The target is an aspartyl protease from Eubacteriales.

Target sequence: MMVNLTFKHGLLYAEVELENNGKKVLISDVIVDTGAAHSIFLADYLNDLEIDIEENEELVVTYGYGGYANSSLRKRIEKISIGNIQLRDFKIDFGEIDPDERINGLLGLDFLKGAKVLIDLDELKIDMK

Starting binder sequence: DREEERRERKRDFIRALLRVVQLDALVAPLSDDEAGAAGEEEYRRLRELSEDARAALWDPFDEIMADDDDGEDSALLALYRRVQFQ

Backbone model:
């Protein structure tokens, strides 16, 4: 089943669902970003998923073009999905994203390659291969 | 409700702590003596922002720890110490 994308302001957006501890959150305004190695979502969503702080937290810094940096907590969650395309037992980052942009996350190559998706830029859709 | 407020304070503290991590990551590549005058000014600016962000962590951290028994938030203490001092 194909998943619809939104093209706006020169970027591709999708809705992403995260699931952990029996909780689900549907996140809008997530950029589909083939230039991002790792998926990241706002740290705000830690509460929605009832994720607690652990003693040996994995703190991650990712550098972007132009010297920008993102910082995050890398946590394992039970499920990440866009529509019917899903991965389970998946590490994602929860952190700060550029505060000047109204984006809630980046869906990166870790998900896109892992789920073996095909992206149709003409029809603005994602499907499983 | 009370547990939800604690969770929100912890989330907000984590966001502030991640800002310190971000600023330190921006400072680190600028510490090279080959940066020139423009690089020195940016280094000073980012270092000052990092020090300010570090100072701002204390009150929210103290508020969380004051409202909890020891041991229950030892992971938060460990994370705070990792970022602030080591």
């Amino acid at each position: 089943m194909m998943v619809n994308l939104t093209f706006k302001h020169g970027l591709l957006y999708a809705e992403v669902e995260l699931e952990n501890n029996g909780k689900k959150v549907l996140i809008s305004d997530v950029i589909v970003d083939t230039g991002a190695a790792h998926s990241i979502f706002l740290a705000d969503y830690l509460n929605d998923l009832e994720i607690d702080i652990e003693e040996n937290e994995e703190l991650v810094v990712t550098y972007g073009y132009g010297g920008y940096a993102n910082s995050s907590l890398r946590k394992r969650i039970e499920k990440i999905s866009i529509g019917n395309i899903q991965l389970r037992d998946f590490k994602i980052d929860f952190g700060e994203i550029d505060p000047d942009e109204r984006i809630n996350g980046l869906l990166g190559l870790d998900f896109l390659k892992g789920a073996k998706v095909l992206i149709d830029l003409d029809e603005l859709k994602i499907d499983m291969k | 409700d009370r547990e939800e407020e604690r969770r929100e304070r912890k989330r907000d503290f984590i966001r502030a702590l991640l800002r310190v991590v971000q600023l330190d990551a921006l400072v680190a590549p600028l510490s090279d003596d080959e940066a020139g005058a423009a690089g020195e000014e940016e280094y000073r600016r980012l270092r000052e922002l990092s020090e300010d962000a570090r100072a701002a962590l204390w009150d929210p951290f103290d508020e969380i720890m004051a409202d909890d028994d020891d041991g229950e938030d030892s992971a938060l203490l460990a994370l705070y110490r990792r970022v602030q001092f080591q």

All structures and outcomes here come from a prediction model rather than from measurement, and real binding may differ.

The first candidate carries the binder mutations Arg15Asn and Val21Asp in helix 1 and Leu79Ile in helix 3. On the target, Arg15 forms salt bridges with Asp44 and Glu96, Val21 rests on Ser71, and Leu79 lies against Glu57 and Leu59. The modelled interaction gets much weaker, with no reliable pose, so the starting design remains the reference. Losing the salt bridges while adding an acid beside an acidic surface may contribute.

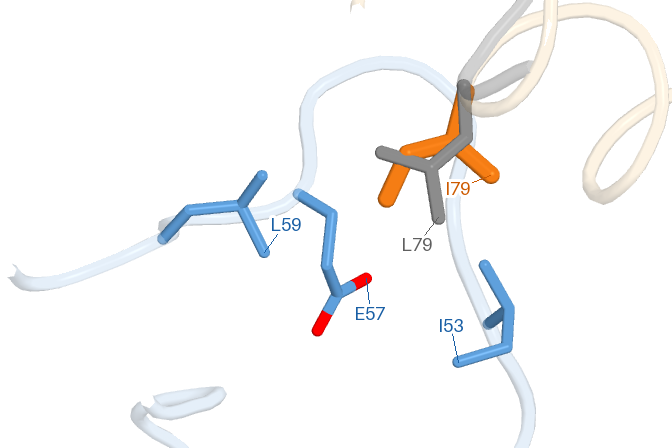
Leu79Ile near target Ile53, Glu57 and Leu59, with the old side chain gray, the new one orange and target residues blue. Each close-up shows one of several predicted models, with close polar atoms joined by dashes; some don't hold up in repeat predictions, and the text doesn't count them.

Next come Ala25Tyr in helix 1 and Ala75Leu and Leu76Arg in helix 3. Ala25 sits against target Val61 and Tyr63, Ala75 against Ile53, Glu54 and Glu55, and Leu76 against Ile53. The set is predicted to impair binding severely, and the pose becomes uncertain. The alanine sites may lack room, and arginine is a poor partner for nonpolar Ile53.

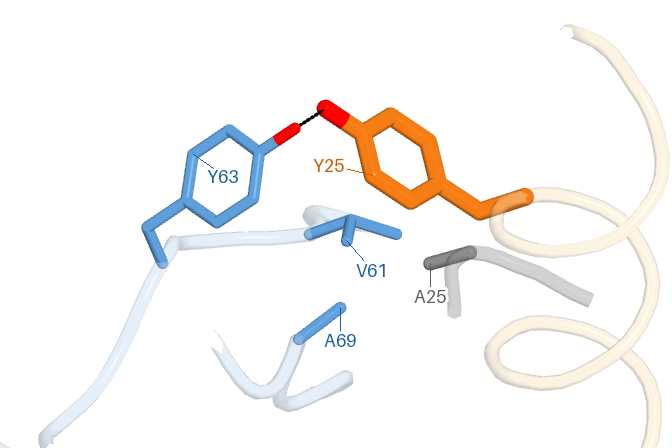
Ala25Tyr beside target Val61, Tyr63 and Ala69.

Leu18Thr alters a helix 1 residue that packs against target Ser71 and Ser72 and hydrogen-bonds to Ser71 through its backbone. This mutation alone is predicted to destabilize the complex greatly, leaving no dependable pose. Threonine is shorter, more polar and less suited to a helix, so it probably cannot reproduce leucine's fit.

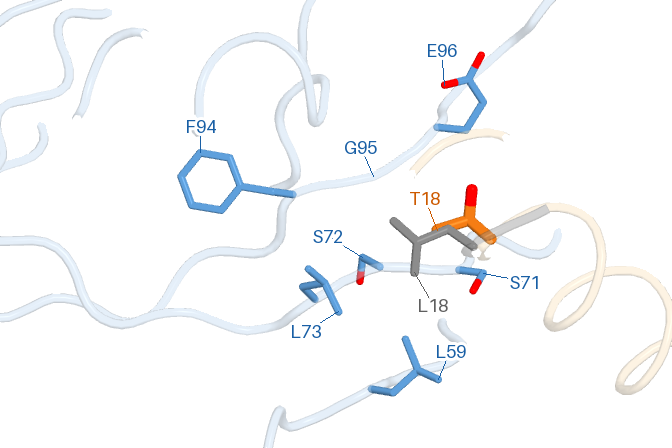
Leu18Thr among target Ser71, Ser72, Leu73 and Phe94.

Another candidate combines Leu18Ile, Leu26His and Ala75Ser. Leu18 rests on the target's Ser71 and Ser72, Leu26 on Ala69, and Ala75 on the loop from Ile53 to Glu55. Predicted binding diminishes sharply, and the model cannot place the binder with confidence. Isoleucine, like threonine, branches close to the backbone, which suggests that shape matters at position 18, though the other mutations could also be responsible.

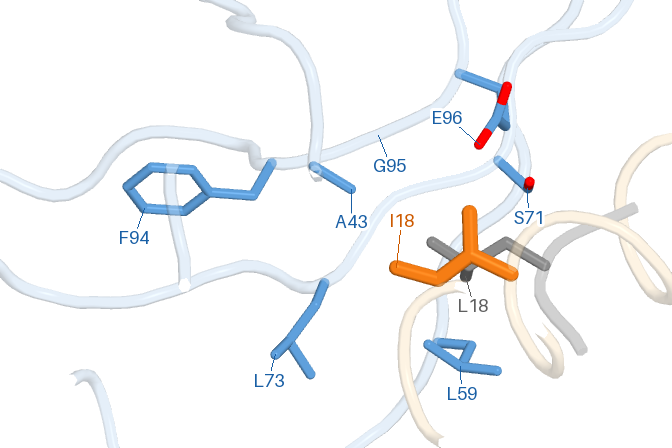
Leu18Ile near target Leu59, Ser71, Leu73 and Phe94.

Leu17Tyr, Ala25Met and Leu79Phe each enlarge a side chain. Leu17 in helix 1 only grazes target Leu59, Ala25 meets Val61 and Tyr63, and Leu79 meets Glu57 and Leu59. Together they are predicted to weaken binding greatly. No trustworthy pose emerges, and crowding along the target strand that carries Leu59 and Val61 is one possible cause.

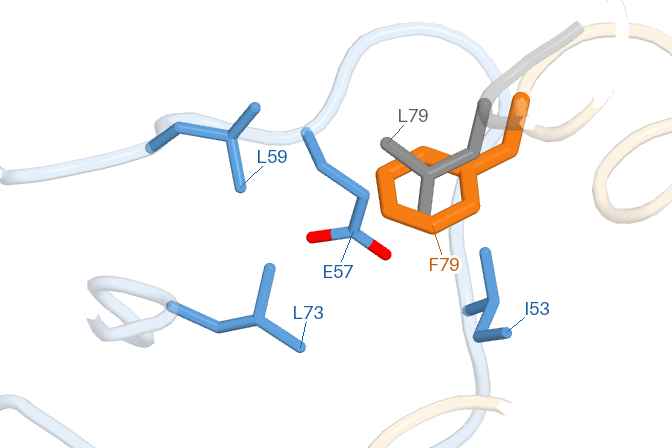
Leu79Phe with target Ile53, Glu57, Leu59 and Leu73.

Arg82Lys changes a helix 3 residue that hydrogen-bonds to the backbone of target Glu57. The modelled interaction stays about as strong, and the mutation is not kept. Lysine preserves that bond and also touches Leu59. Small shifts follow elsewhere: binder Ser74 gains a hydrogen bond to target Glu55, while Leu79 loses contact with Glu57. One long, basic side chain apparently substitutes for the other.

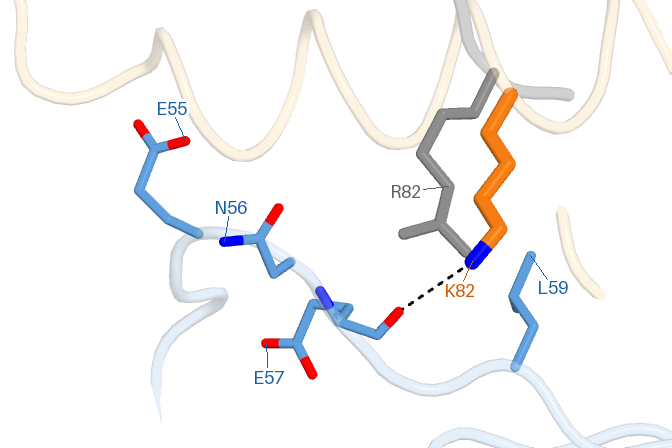
Arg82Lys beside target Glu57 and Leu59.

Arg7Tyr, Arg19Lys and Val21Thr all fall in helix 1. Arg7 brushes target Asn47 and Glu50, Arg19 brushes Ser71, and Val21 packs against Ser71. Predicted binding is essentially unchanged, and the reference stays. Tyr7 settles on Asn47, Lys19 makes no lasting contact, and Thr21 still meets Ser71, probably because it shares valine's shape. Binder Lys10 and Glu72 gain hydrogen bonds to the target backbone at Ile51 and Ile53, respectively, without evident benefit.

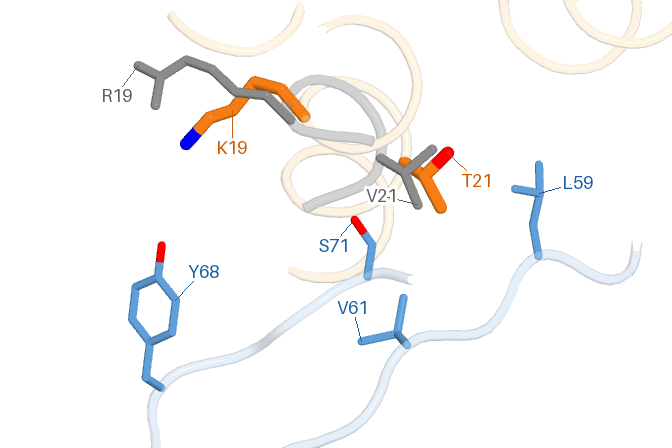
Val21Thr and Arg19Lys near target Leu59, Val61, Tyr68 and Ser71.

The next candidate has Arg15Gln, Leu26Gln and Arg82Ser. These replace the salt bridges to target Asp44 and Glu96, the packing on Ala69, and the bond to the Glu57 backbone. The predicted stability of the complex hardly moves, so none is carried forward. Gln15 touches Ala43 and hydrogen-bonds to Asp44, Gln26 lies on Tyr68 and Ala69 and bonds to the Ala69 backbone, and Ser82 has no stable partner. Either the lost contacts matter little or the new ones compensate.

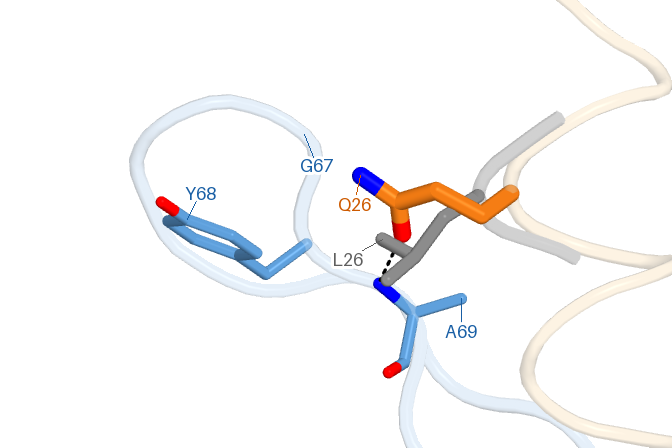
Leu26Gln next to target Gly67, Tyr68 and Ala69.

Gln22Leu, Leu79Lys and Arg82Tyr follow. Gln22 in helix 1 hydrogen-bonds to the backbone of target Ala69, Leu79 packs on Glu57 and Leu59, and Arg82 bonds to the Glu57 backbone. The modelled interaction becomes far weaker, without a convincing pose. Leucine cannot supply glutamine's side-chain hydrogen bond, and lysine brings a charge toward nonpolar Leu59, so either could be costly.

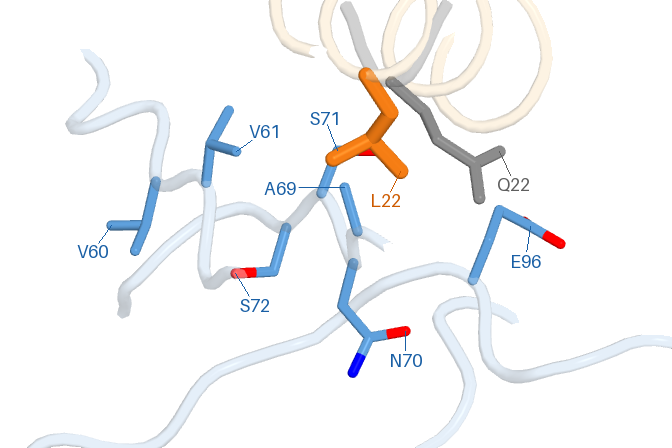
Gln22Leu overlaid on the reference pose, near target Ala69, Asn70, Ser71 and Glu96.

Pro29Leu replaces a helix 1 proline that lightly touches target Tyr63. It is predicted to leave binding about the same and is not adopted. Leu29 reaches target Gly67 and binder Ser74 bonds to Glu55, but Ala25 loses its backbone hydrogen bond to Tyr63. The gains and the loss may roughly cancel.

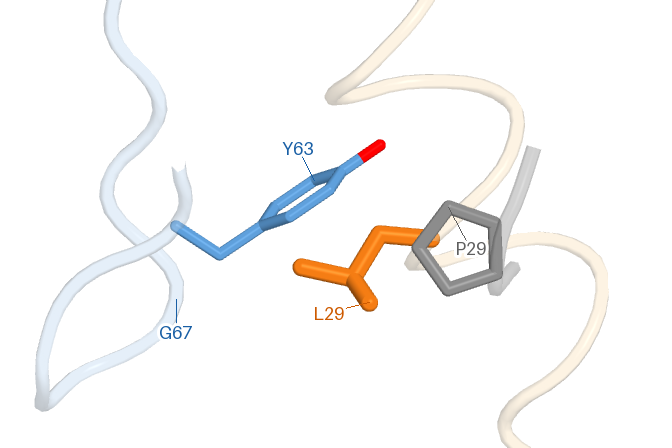
Pro29Leu with target Tyr63 and Gly67.

Another helix 1 candidate brings together Arg11Gln, Ile14Asn and Ala25Met. Arg11 lies on target Asp44 and Asn47, Ile14 on Ile53, and Ala25 on Val61 and Tyr63. A large loss of stability is predicted for the complex, whose arrangement is no longer well defined. Asparagine likely covers Ile53 poorly, though the lost charge near Asp44 and the bulk at position 25 are also plausible causes.

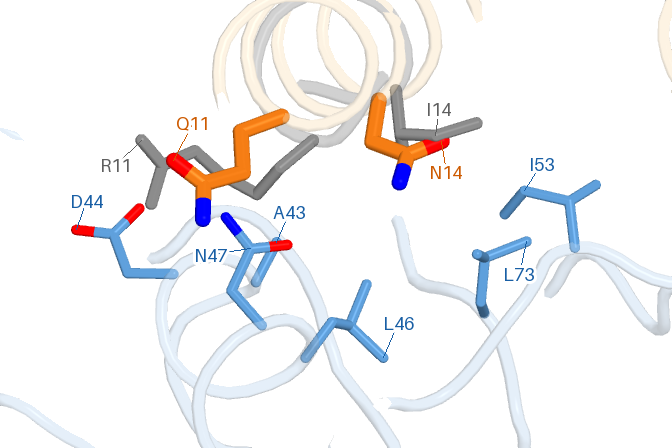
Arg11Gln and Ile14Asn overlaid on the reference pose, near target Asp44, Asn47, Ile53 and Leu73.

Arg7Ser and Arg19Gln replace arginines that only skim the target, at Asn47 and Glu50 and at Ser71, while Ala75Tyr replaces the alanine against Ile53, Glu54 and Glu55. The candidate is predicted to diminish binding greatly and yields no reliable pose. A ring may not fit against that loop, and the loss of positive charge could add to the cost.

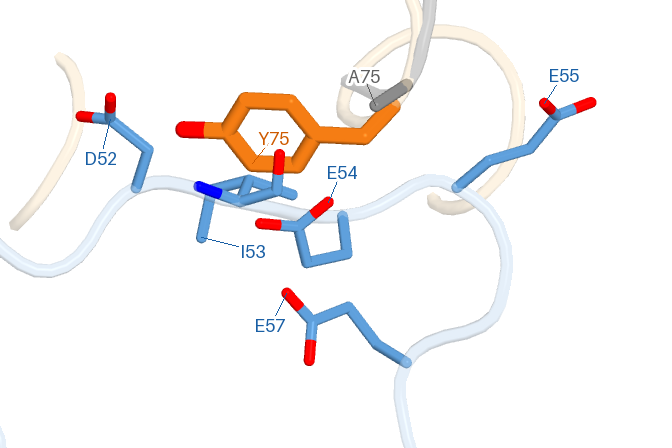
Ala75Tyr overlaid on the reference pose, beside target Ile53, Glu54 and Glu55.

With Arg7His, Leu17Glu and Leu76Glu, the affected contacts are Arg7's light touch on target Asn47 and Glu50, Leu17's on Leu59, and Leu76's packing on Ile53. Binding is predicted to be heavily impaired, and the binder's placement is uncertain. The new glutamates may be repelled by the acidic target, and they remove nonpolar surface that could also support the binder's own fold.

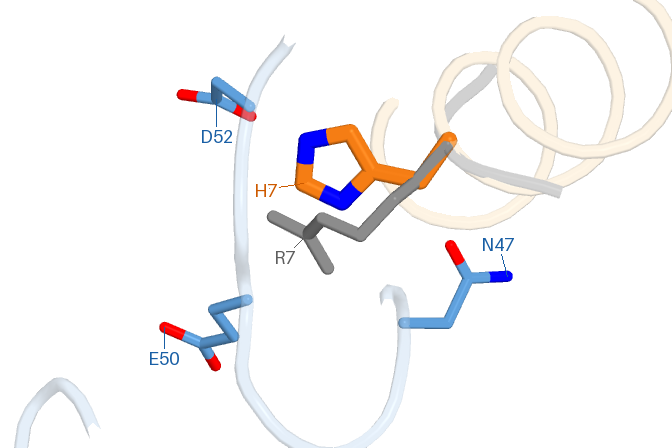
Arg7His overlaid on the reference pose, near target Asn47, Glu50 and Asp52.

Arg7Lys, Leu18Phe and Gln22Asp come next. Arg7 sits loosely by target Asn47 and Glu50, Leu18 rests on Ser71 and Ser72, and Gln22 bonds to the Ala69 backbone. Again the modelled interaction gets much weaker, and no pose is dependable. Phenylalanine may be too bulky for the leucine site, while aspartate cannot donate glutamine's hydrogen bond and adds negative charge near target Glu96.

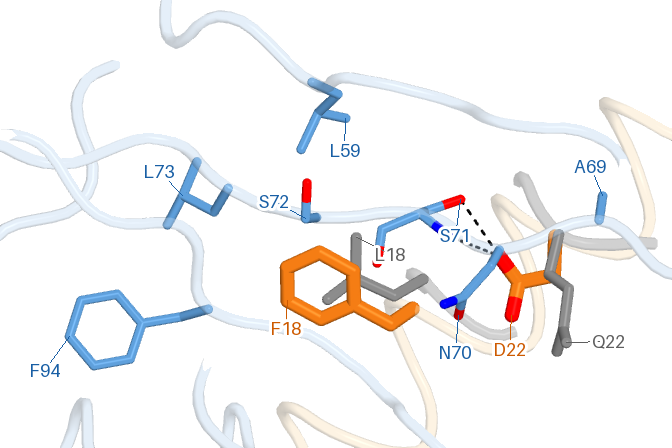
Leu18Phe and Gln22Asp near target Ala69, Ser71, Ser72 and Phe94.

Arg15Tyr, made alone, replaces the helix 1 arginine that forms salt bridges with target Asp44 and Glu96. It is predicted to boost binding greatly, and this candidate becomes the reference. Tyr15 packs against Ala43, Asp44 and Glu96 and hydrogen-bonds to Asp44 and to the backbone of Ala43 and Asp44. A rigid ring with a hydroxyl tip probably fits this site better than flexible arginine or the smaller amides. Binder Glu72 and Ser74 also gain bonds to target Ile53 and Glu55, but these appeared earlier without benefit, which points to the tyrosine's own contacts.

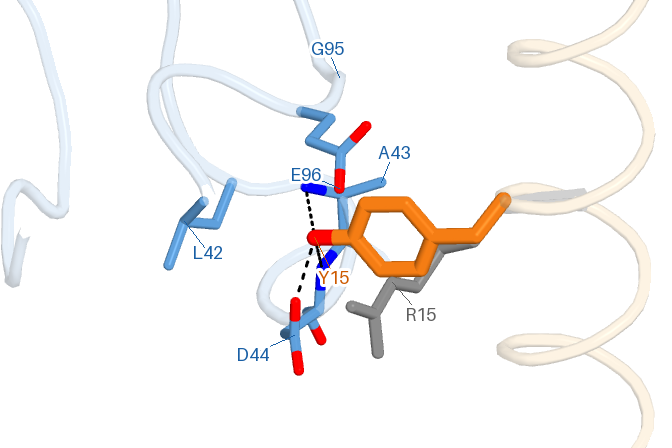
Arg15Tyr among target Ala43, Asp44, Gly95 and Glu96.

On this new reference, Ala28Glu changes a helix 1 residue with no lasting target contact. The modelled interaction is about as strong as before, and the mutation is dropped. Glu28 finds no partner either, so its charge is probably too far from the target to matter.

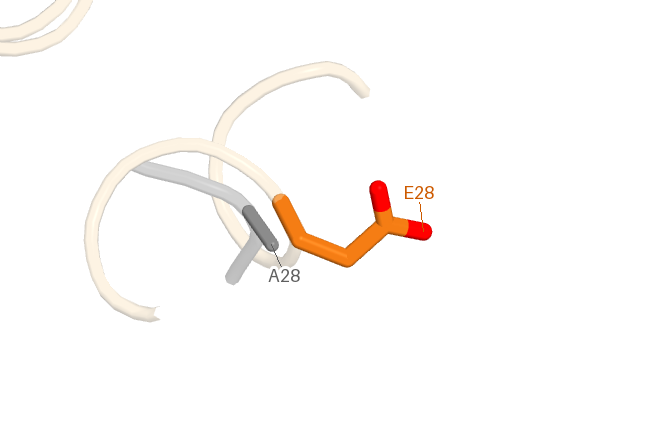
Ala28Glu, with no target residue close enough to be drawn.

The next candidate adds Gln22Arg, Pro29Ala and Tyr43Leu to the reference. Gln22 bonds to the backbone of target Ala69, while binder Pro29 and Tyr43, the latter in helix 2, have no steady contact. The set is predicted to strengthen binding, and all three mutations are carried forward. Arg22 lies on Ala69 and Glu96 and forms a salt bridge with Glu96, which lost its arginine partner at position 15. Ala29 only grazes Tyr63, and Leu43 makes no persistent contact. Binder Leu18 now also meets target Gly95 and Glu96, and Val21 meets Leu59, while Ala25 loses its packing on Tyr63. The salt bridge is an attractive explanation, but no candidate isolates it.

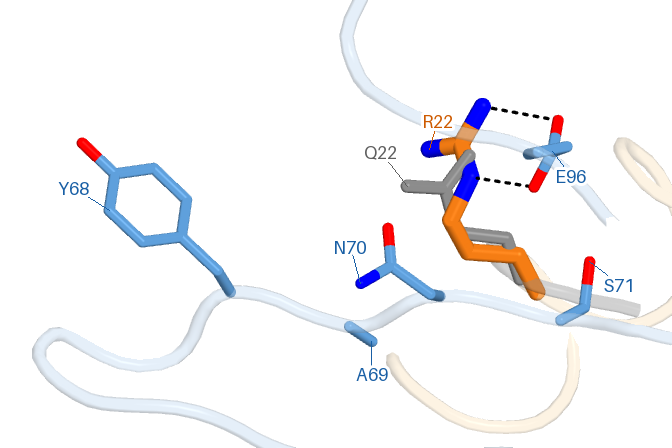
Gln22Arg near target Ala69, Ser71 and Glu96.

Ala25Gly removes the methyl group that packs on target Val61 in the updated reference. Predicted binding holds about level, so alanine stays. Gly25 makes a backbone hydrogen bond to target Tyr63, and binder Ala29 now packs against that residue, which may offset the lost contact.

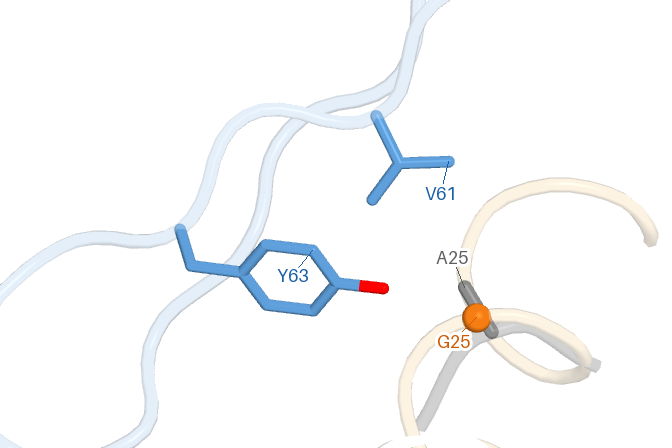
Ala25Gly beside target Val61 and Tyr63.

The best design overall carries Arg15Tyr, Gln22Arg, Pro29Ala and Tyr43Leu. It is predicted to bind far more strongly than the starting design, with a confidently modelled interface.

Final binder sequence: DREEERRERKRDFIYALLRVVRLDALVAALSDDEAGAAGEEELRRLRELSEDARAALWDPFDEIMADDDDGEDSALLALYRRVQFQ

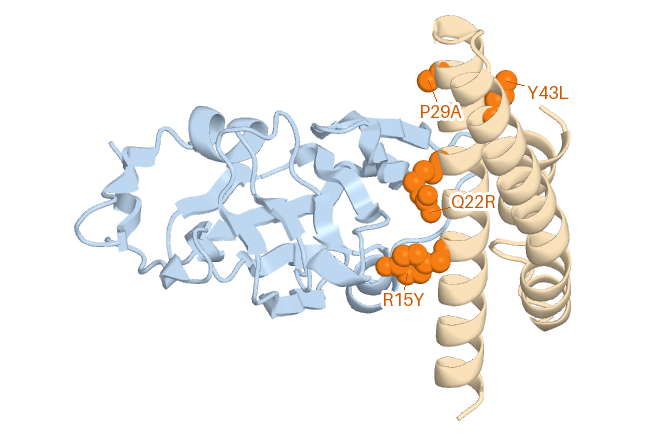
The final complex, with the target pale blue, the binder pale orange and side chains that differ from the start as orange spheres.

For this target, the predictions favor a close-fitting nonpolar center on binder helices 1 and 3, bordered by hydrogen-bonding and basic side chains. The clearest preferences, each supported by a single mutation, are tyrosine at position 15, against target Ala43, Asp44 and Glu96, and leucine at position 18, against Ser71 and Ser72. In the best design, binder Arg11 and Arg22 pair with target Asp44 and Glu96, Ile14 and Leu76 cover Ile53, and Val21 and Leu79 meet Leu59. Small residues suit position 25, where alanine and glycine perform alike, and alanine suits position 75. Positions 26, 28, 29 and 82 tolerate at least some substitutions.

The predictions argue against replacing Leu18, adding bulk at 25 or 75, putting polar or charged residues at 14, 76 or 79, and adding acids at 17, 21 or 22. Apart from Leu18Thr, these warnings rest on combined mutations, so the contribution of each remains uncertain.